We start with an antibody Fv modelled against a ribosomal protein/NADH dehydrogenase domain-containing protein from Pneumocystis.

Target sequence: MGRYVLPKHIKELRFHLCQISEESKNTRLFIRKAYPILKKNNPYIPVLIREALGVSPMLWVRYEYGKEENLSLEGLSVKECKERVNSLLFGT

Starting design: VH: QVQLVQSGAEVKKPGSSVKVSCKASGGKFSTYYFSWVRQAPGQGLEWMGRINPNIDNTNYAQKFQGRVTITADKSTSTAYMELSSLRSEDTAVYYCARGNSIGNGYGDPLAYWGQGTLVTVSS VL: DIQMTQSPSSVSASVGDRVTITCRASQGISKFLAWYQQTPGKAPKLLIYAASKLQSGVPSRFSGSGSGTDFTLTISSLQPEDFATYYCQQELIQPWTFGPGTKVDIK

A model of the two together, with the target as the first chain:
Amino acid sequence: MGRYVLPKHIKELRFHLCQISEESKNTRLFIRKAYPILKKNNPYIPVLIREALGVSPMLWVRYEYGKEENLSLEGLSVKECKERVNSLLFGT
Amino acid sequence: QVQLVQSGAEVKKPGSSVKVSCKASGGKFSTYYFSWVRQAPGQGLEWMGRINPNIDNTNYAQKFQGRVTITADKSTSTAYMELSSLRSEDTAVYYCARGNSIGNGYGDPLAYWGQGTLVTVSS
Amino acid sequence: DIQMTQSPSSVSASVGDRVTITCRASQGISKFLAWYQQTPGKAPKLLIYAASKLQSGVPSRFSGSGSGTDFTLTISSLQPEDFATYYCQQELIQPWTFGPGTKVDIK
């Protein structure tokens, strides 16, 4: 619950993934579970889902002044996706 | 040629603080992550935390949360690690290391390391 | 935290030997694993990243393999400069924990 309240310096989240590939299956499952909680707890921060064929699963985080970081979600279980995303967004 | 040069060895008393510097050259400082890793005598490596100097964002290992502060000065291309409330168990060599380019989401391999700074905590 | 183990803790070997070191993660880490070499009195040196990719400037006798929980570092023909301690490190979830190390000693 508290783990999905984003730090104030985060301005946008973007998920890139393939809508049908097996490679992105667990990312799609993770997003399905996480998205409602993220939006409920952060209603004014965009959480964008960008699907395209053949795209490897990736999370992009945007900060002030257009600065960005990304995080590969390739090859992860739903649990591993959650843990890796939480580690980036919240530190510990 | 990438080079990380750390400040010299220090002897500290329990309860005090230490701040170790790490001056980077041979690349654009604010485009890389910088990590701090320590090694107690005869022991293995322990990741302490890192900084993204572009946005001044830090991540700390929970073990050090509340005692460690990692900062960066972009104008001097220098990263710093400050550890407070020192105990004898904090005696170690402290390394800074340059990680991956910011925006590369495939891990943070530590390709370049400073020479290490011995911090001795004794009463 | 993800715990990393290494096997063996030490090995005695001769120049020219093939040396294999294993690393195991307490949970799946995909390919988010690096290998480091450390000689006494020196900073660690990155050998392998992403489980199998050789860092620039590292001799081709070093190779890495594995995915998930089990990983291997192989030195195909041990050289005198390879007597050192080798550490794996996971890079999936912070803190990015290191294994305890494997010491490669001269026989």

Every structure here is computed, and so is every verdict on binding; nothing is measured. Numbering runs sequentially along each chain. Antibody residues are labelled heavy or light, and all others belong to the target.

The heavy loops lie along a target strand, with heavy Tyr33 hydrogen-bonding to Glu69 and the CDR-H3 backbone to Asn70 and Ser72. The light chain covers a helix, where light Phe32 and Leu92 rest against Arg84. We compare each variant with its parent, the best design so far.

## Heavy 57 and light 32

First we put threonine in place of heavy Asn57 and aspartate in place of light Phe32. The predicted outcome is a loss of affinity. Heavy Asn57 only grazes His9, while light Phe32 lies against Arg84. Losing that ring may matter, but the variant has no reliable pose, and we cannot separate the mutations.

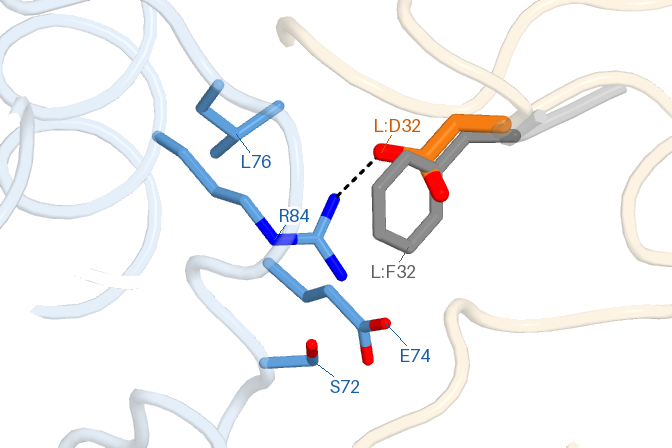
Aspartate in place of light Phe32 near Leu76 and Arg84, with the old side chain gray, the new one orange and the target blue. The close-ups each come from a single predicted structure, whose polar contacts are dashed; some don't hold up in repeat predictions, and the text doesn't count them.

## Heavy 50 and light 30

With serine in place of heavy Arg50 and tyrosine in place of light Ser30, predicted binding strength seems far lower than the parent's. Heavy Arg50 has no consistent target contact, and light Ser30 skims the Glu74–Leu76 loop. A ring might crowd that loop, or the arginine might support the antibody's own structure; the model finds no dependable pose to tell us.

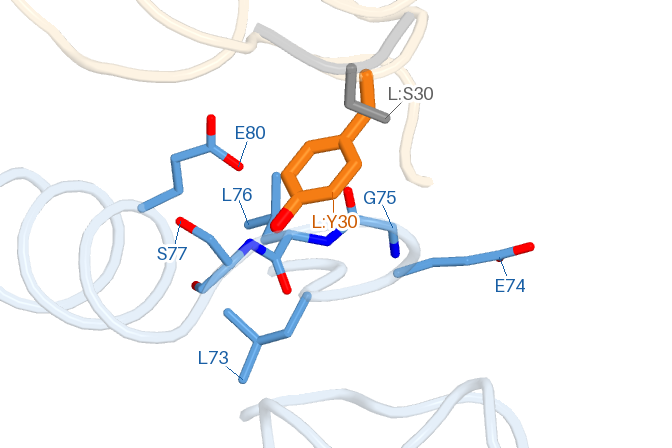
Tyrosine in place of light Ser30, overlaid on the parent's pose beside Glu74, Gly75 and Leu76.

## Heavy 102

With phenylalanine in place of heavy Ile102, modelled binding comes out stronger. The isoleucine hardly reaches Glu68 and Glu69, whereas the ring settles against Glu69, plausibly covering its nonpolar stem. Heavy Ile55 trades Lys67 for His9, and heavy Asn52 and Asn54 lose hydrogen bonds, yet the balance is favorable. This becomes the parent.

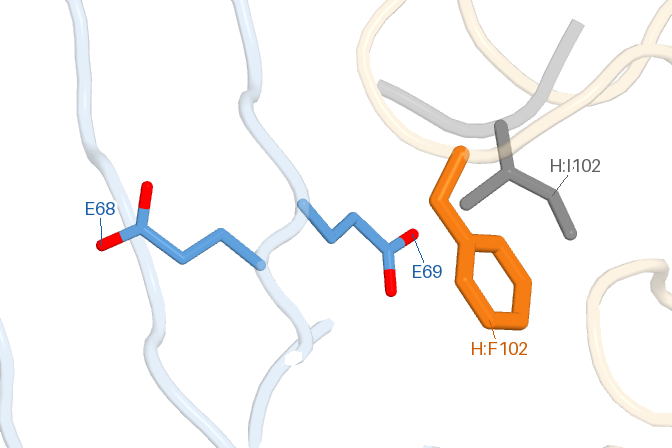
Phenylalanine in place of heavy Ile102, with Glu68 and Glu69.

## Heavy 55

For valine in place of heavy Ile55, the prediction is essentially unchanged affinity. The shorter side chain keeps His9 but lets go of Tyr63, suggesting that this second contact adds little. We keep isoleucine.

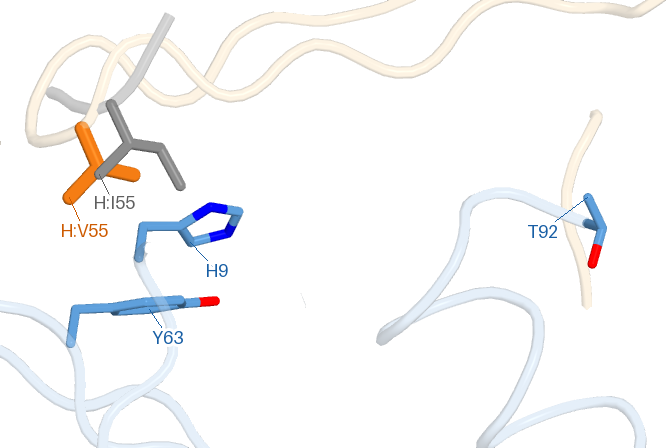
Valine in place of heavy Ile55, with His9 and Tyr63.

## Position 30 on both chains

Now we put arginine in place of both heavy Ser30 and light Ser30, and computed binding strength looks far lower. In the parent, the heavy serine brushes Lys67 and the light one hydrogen-bonds to the Glu74 backbone. Charge repulsion at the first site or crowding at the second could be responsible, but no trustworthy pose emerges.

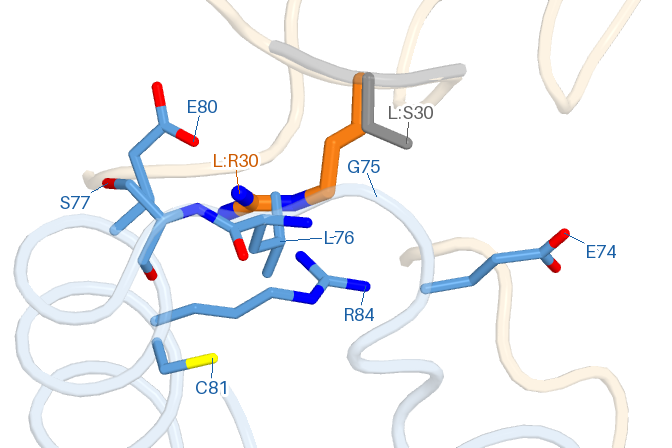
Arginine in place of light Ser30, overlaid on the parent's pose near Glu74, Leu76 and Glu80.

## Heavy 57 and 103

With tyrosine in place of heavy Asn57 and phenylalanine in place of heavy Gly103, predicted binding comes out stronger. The tyrosine maintains contact with His9. The phenylalanine keeps the backbone hydrogen bond to Asn70 and adds packing against Trp60, Glu68 and Glu69, while heavy Phe102 gains a backbone bond to Asn70. Either mutation could be helping, and both carry forward.

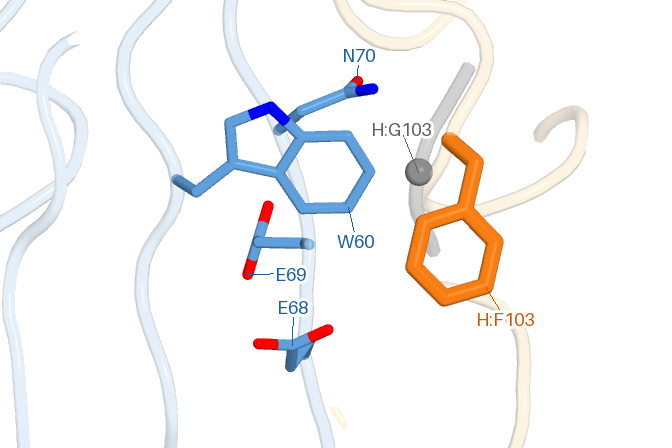
Phenylalanine in place of heavy Gly103, with Trp60, Glu68, Glu69 and Asn70.

## Heavy 102 and 103

Next comes leucine in place of heavy Phe102, with serine in place of heavy Phe103. We expect about the same affinity. The leucine still covers Glu69, the serine touches Trp60 but neither glutamate, and both backbone bonds to Asn70 survive. So the rings appear dispensable, though a new bond from heavy Tyr57 to the Leu89 backbone may compensate. The parent stays.

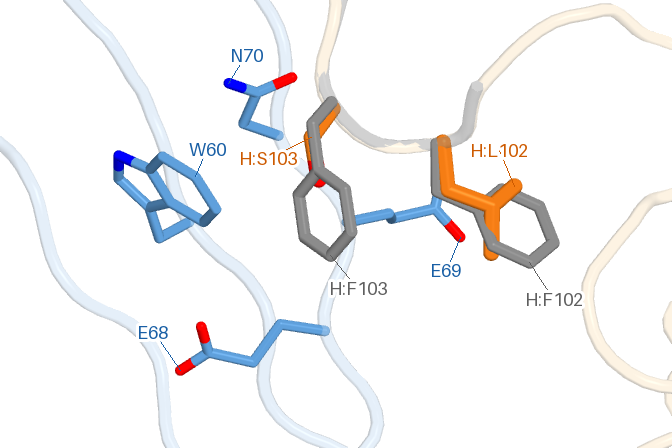
Leucine in place of heavy Phe102 and serine in place of heavy Phe103, with Trp60, Glu69 and Asn70.

## Heavy 105 and light 31

For threonine in place of heavy Gly105 and asparagine in place of light Lys31, modelled binding strength falls far below the parent's. The lysine has no regular partner here, but the glycine's backbone bonds to Asn70, Ser72 and Arg84. A branched side chain could disrupt that close fit, although this double mutant gives no firm pose to check.

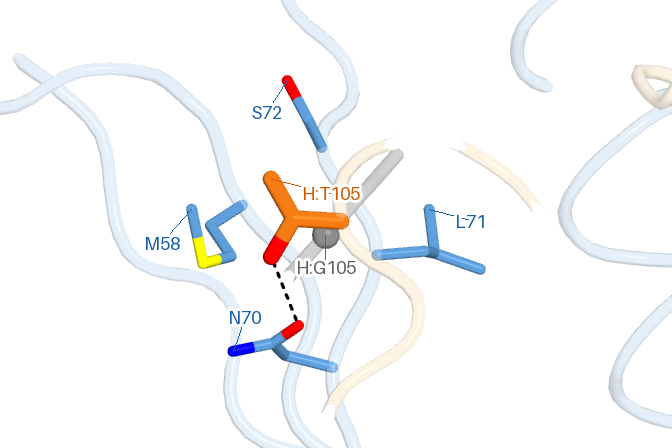
Threonine in place of heavy Gly105, with Met58, Asn70 and Ser72.

## Heavy 31 and 100

With aspartate in place of heavy Thr31 and leucine in place of heavy Asn100, computed binding comes out stronger. Neither original residue holds a target contact, nor does the leucine. The aspartate forms a salt bridge with Lys67, and heavy Tyr57 bonds to the Leu89 backbone. Charge pairing is an attractive explanation, even with heavy Lys28 now near Lys67, but the leucine could act indirectly. Both join the parent.

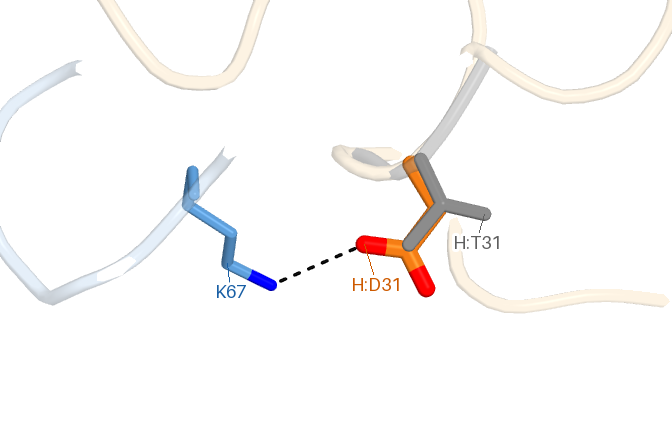
Aspartate in place of heavy Thr31, with Lys67.

## Heavy 107 beside Leu71

For threonine in place of heavy Gly107, the prediction is a loss of affinity. The glycine sits lightly by Leu71 and Arg84; the threonine merely brushes Asn70. Heavy Tyr106 gains contacts with Ser72, but the Lys67 salt bridge, the Leu89 bond and heavy Phe103's packing against Glu69 disappear. The added side chain seems to shift how the antibody sits.

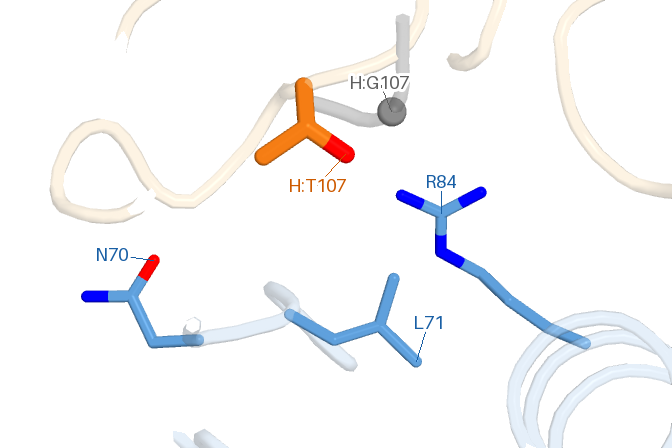
Threonine in place of heavy Gly107, with Asn70, Leu71 and Arg84.

## Heavy 105

With leucine in place of heavy Gly105, predicted binding strength is far lower. The leucine packs against Met58 and Asn70 and retains the Ser72 bond, but the backbone bonds to Asn70 and Arg84 go. This mutation stands alone, so we can infer that new packing is a poor substitute for glycine's close approach.

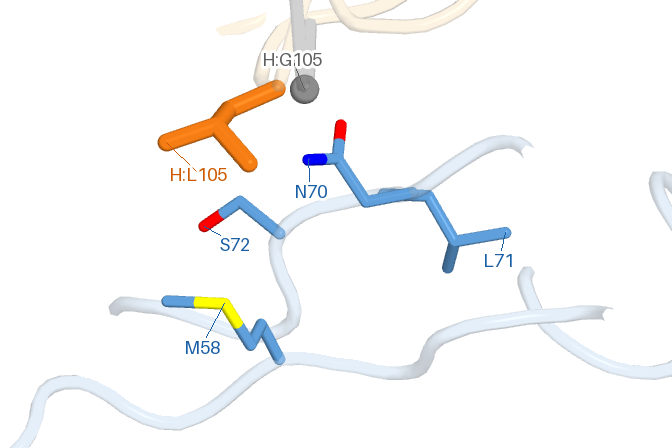
Leucine in place of heavy Gly105, with Met58, Asn70 and Ser72.

## Heavy 57 and light 32 again

With leucine in place of heavy Tyr57 and glutamate in place of light Phe32, modelled binding comes out weaker. The leucine gives up His9 and the Leu89 hydrogen bond to lie along Leu89, Phe90 and Gly91. The glutamate exchanges packing against Ser72, Leu76 and Arg84 for a salt bridge to Arg84, and heavy Gly105 loses its bond to that arginine. The new contacts apparently fail to repay these losses, though we cannot divide the blame.

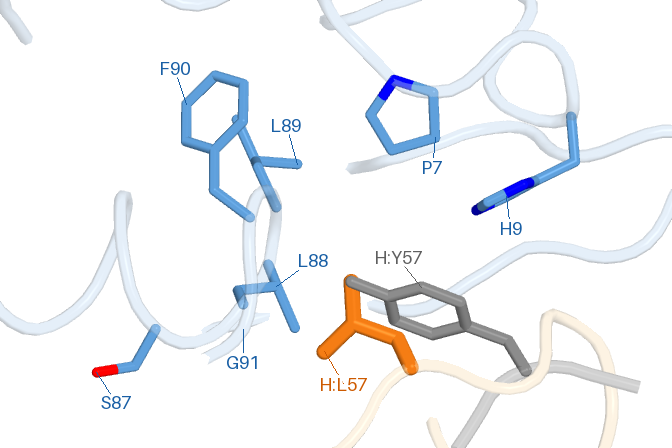
Leucine in place of heavy Tyr57, with His9, Leu89, Phe90 and Gly91.

## Heavy 107 again

For tryptophan in place of heavy Gly107, we predict a large loss of affinity. Where glycine scarcely meets the target, the indole lies against Leu71, Ser87 and Leu88. The contacts alone do not explain the drop. Taken with threonine, it suggests the loop needs glycine's small size or backbone freedom.

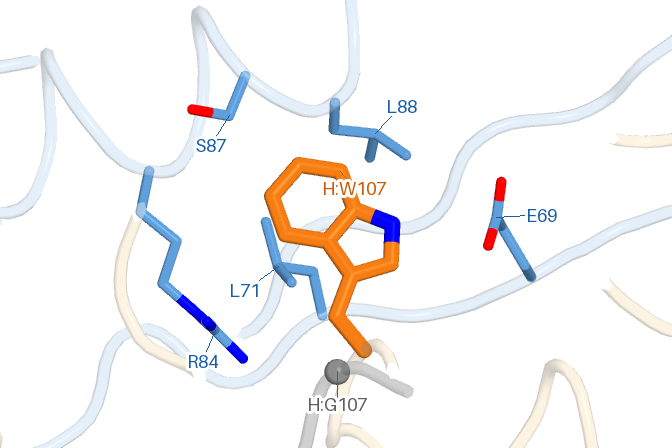
Tryptophan in place of heavy Gly107, with Leu71, Ser87 and Leu88.

## Light 31 and 92

With isoleucine in place of both light Lys31 and light Leu92, computed binding strength looks lower. In this parent the lysine forms a salt bridge with Glu74, which isoleucine cannot supply. Light Ile92 preserves the contacts with Leu76 and Arg84. The missing charge pair is the likelier cause, although heavy Tyr57 also loses its Leu89 bond.

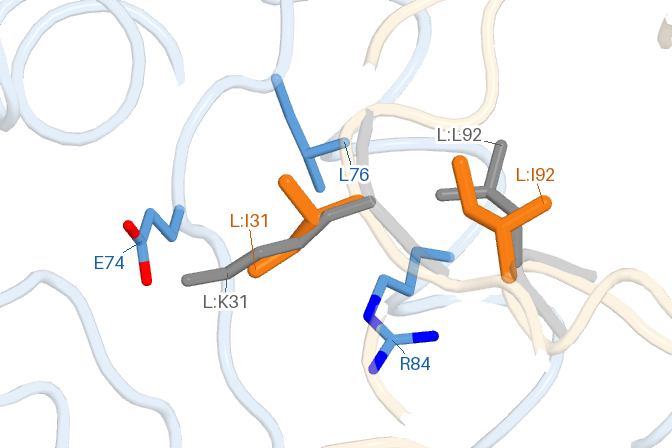
Isoleucine in place of light Lys31 and light Leu92, with Glu74, Leu76 and Arg84.

## Heavy 55 and light 93

With glutamine in place of heavy Ile55 and tyrosine in place of light Ile93, predicted binding comes out far weaker. The heavy isoleucine rests on His9 and Tyr63, the light one on Glu83 and Ser87. Added polarity at one site or bulk at the other may spoil the fit; without a credible pose, we cannot say which.

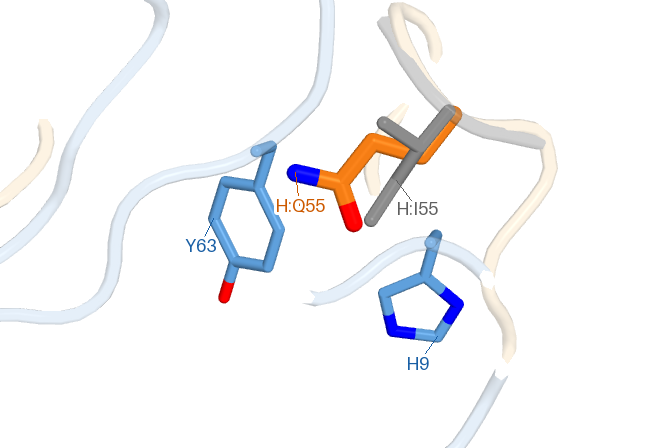
Glutamine in place of heavy Ile55, overlaid on the parent's pose beside His9 and Tyr63.

## Heavy 31 and 105

For asparagine in place of heavy Asp31 and aspartate in place of heavy Gly105, the expected result is a large loss of affinity. The Lys67 salt bridge becomes a hydrogen bond, while heavy Asp105 loses the glycine's backbone bonds and only skims Ser72. Both may contribute, but the glycine is the stronger suspect, since replacing it alone also costs heavily.

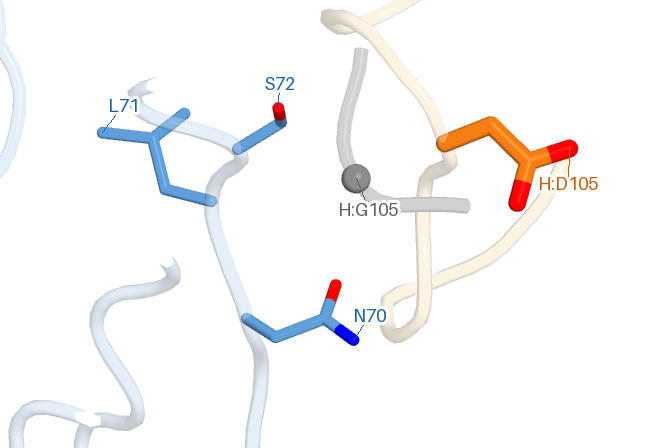
Aspartate in place of heavy Gly105, with Asn70, Leu71 and Ser72.

## What this target wants

The best design carries heavy Asp31, Tyr57, Leu100, Phe102 and Phe103. Its interface is modelled confidently, and its predicted binding is far stronger than at the start.

Final design: VH: QVQLVQSGAEVKKPGSSVKVSCKASGGKFSDYYFSWVRQAPGQGLEWMGRINPNIDYTNYAQKFQGRVTITADKSTSTAYMELSSLRSEDTAVYYCARGLSFFNGYGDPLAYWGQGTLVTVSS VL: DIQMTQSPSSVSASVGDRVTITCRASQGISKFLAWYQQTPGKAPKLLIYAASKLQSGVPSRFSGSGSGTDFTLTISSLQPEDFATYYCQQELIQPWTFGPGTKVDIK

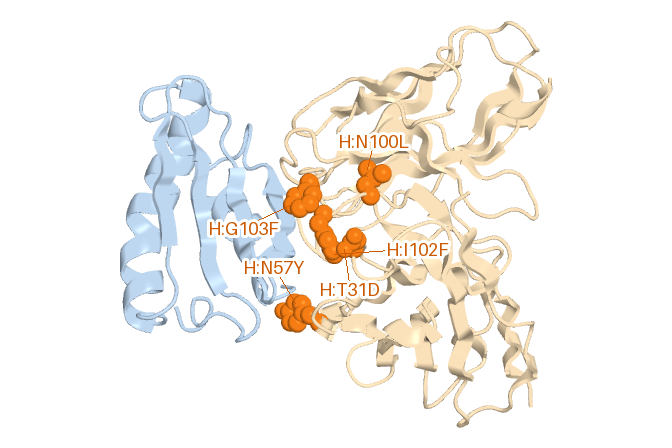
The final complex, with the target pale blue, the antibody pale orange and side chains that differ from the start as orange spheres.

The predictions favor a CDR-H3 whose backbone lies close to Asn70, Ser72 and Arg84, with glycine at heavy 105 and 107. They favor a hydrophobic residue at heavy 102 over Glu69, beside heavy Tyr33, while heavy 103 seems more permissive. Isoleucine or valine at heavy 55 suits His9.

With less certainty, because these positions changed in pairs, they favor tyrosine at heavy 57, an acid at heavy 31 facing Lys67, and a base at light 31 facing Glu74. On the helix, they support keeping light Phe32, Leu92 and Ile93 as a nonpolar cover around Arg84.

Above all, the models argue against replacing either glycine, even for extra packing. More tentatively, they discourage large side chains at light 30 and trading the light Phe32 ring for an acid.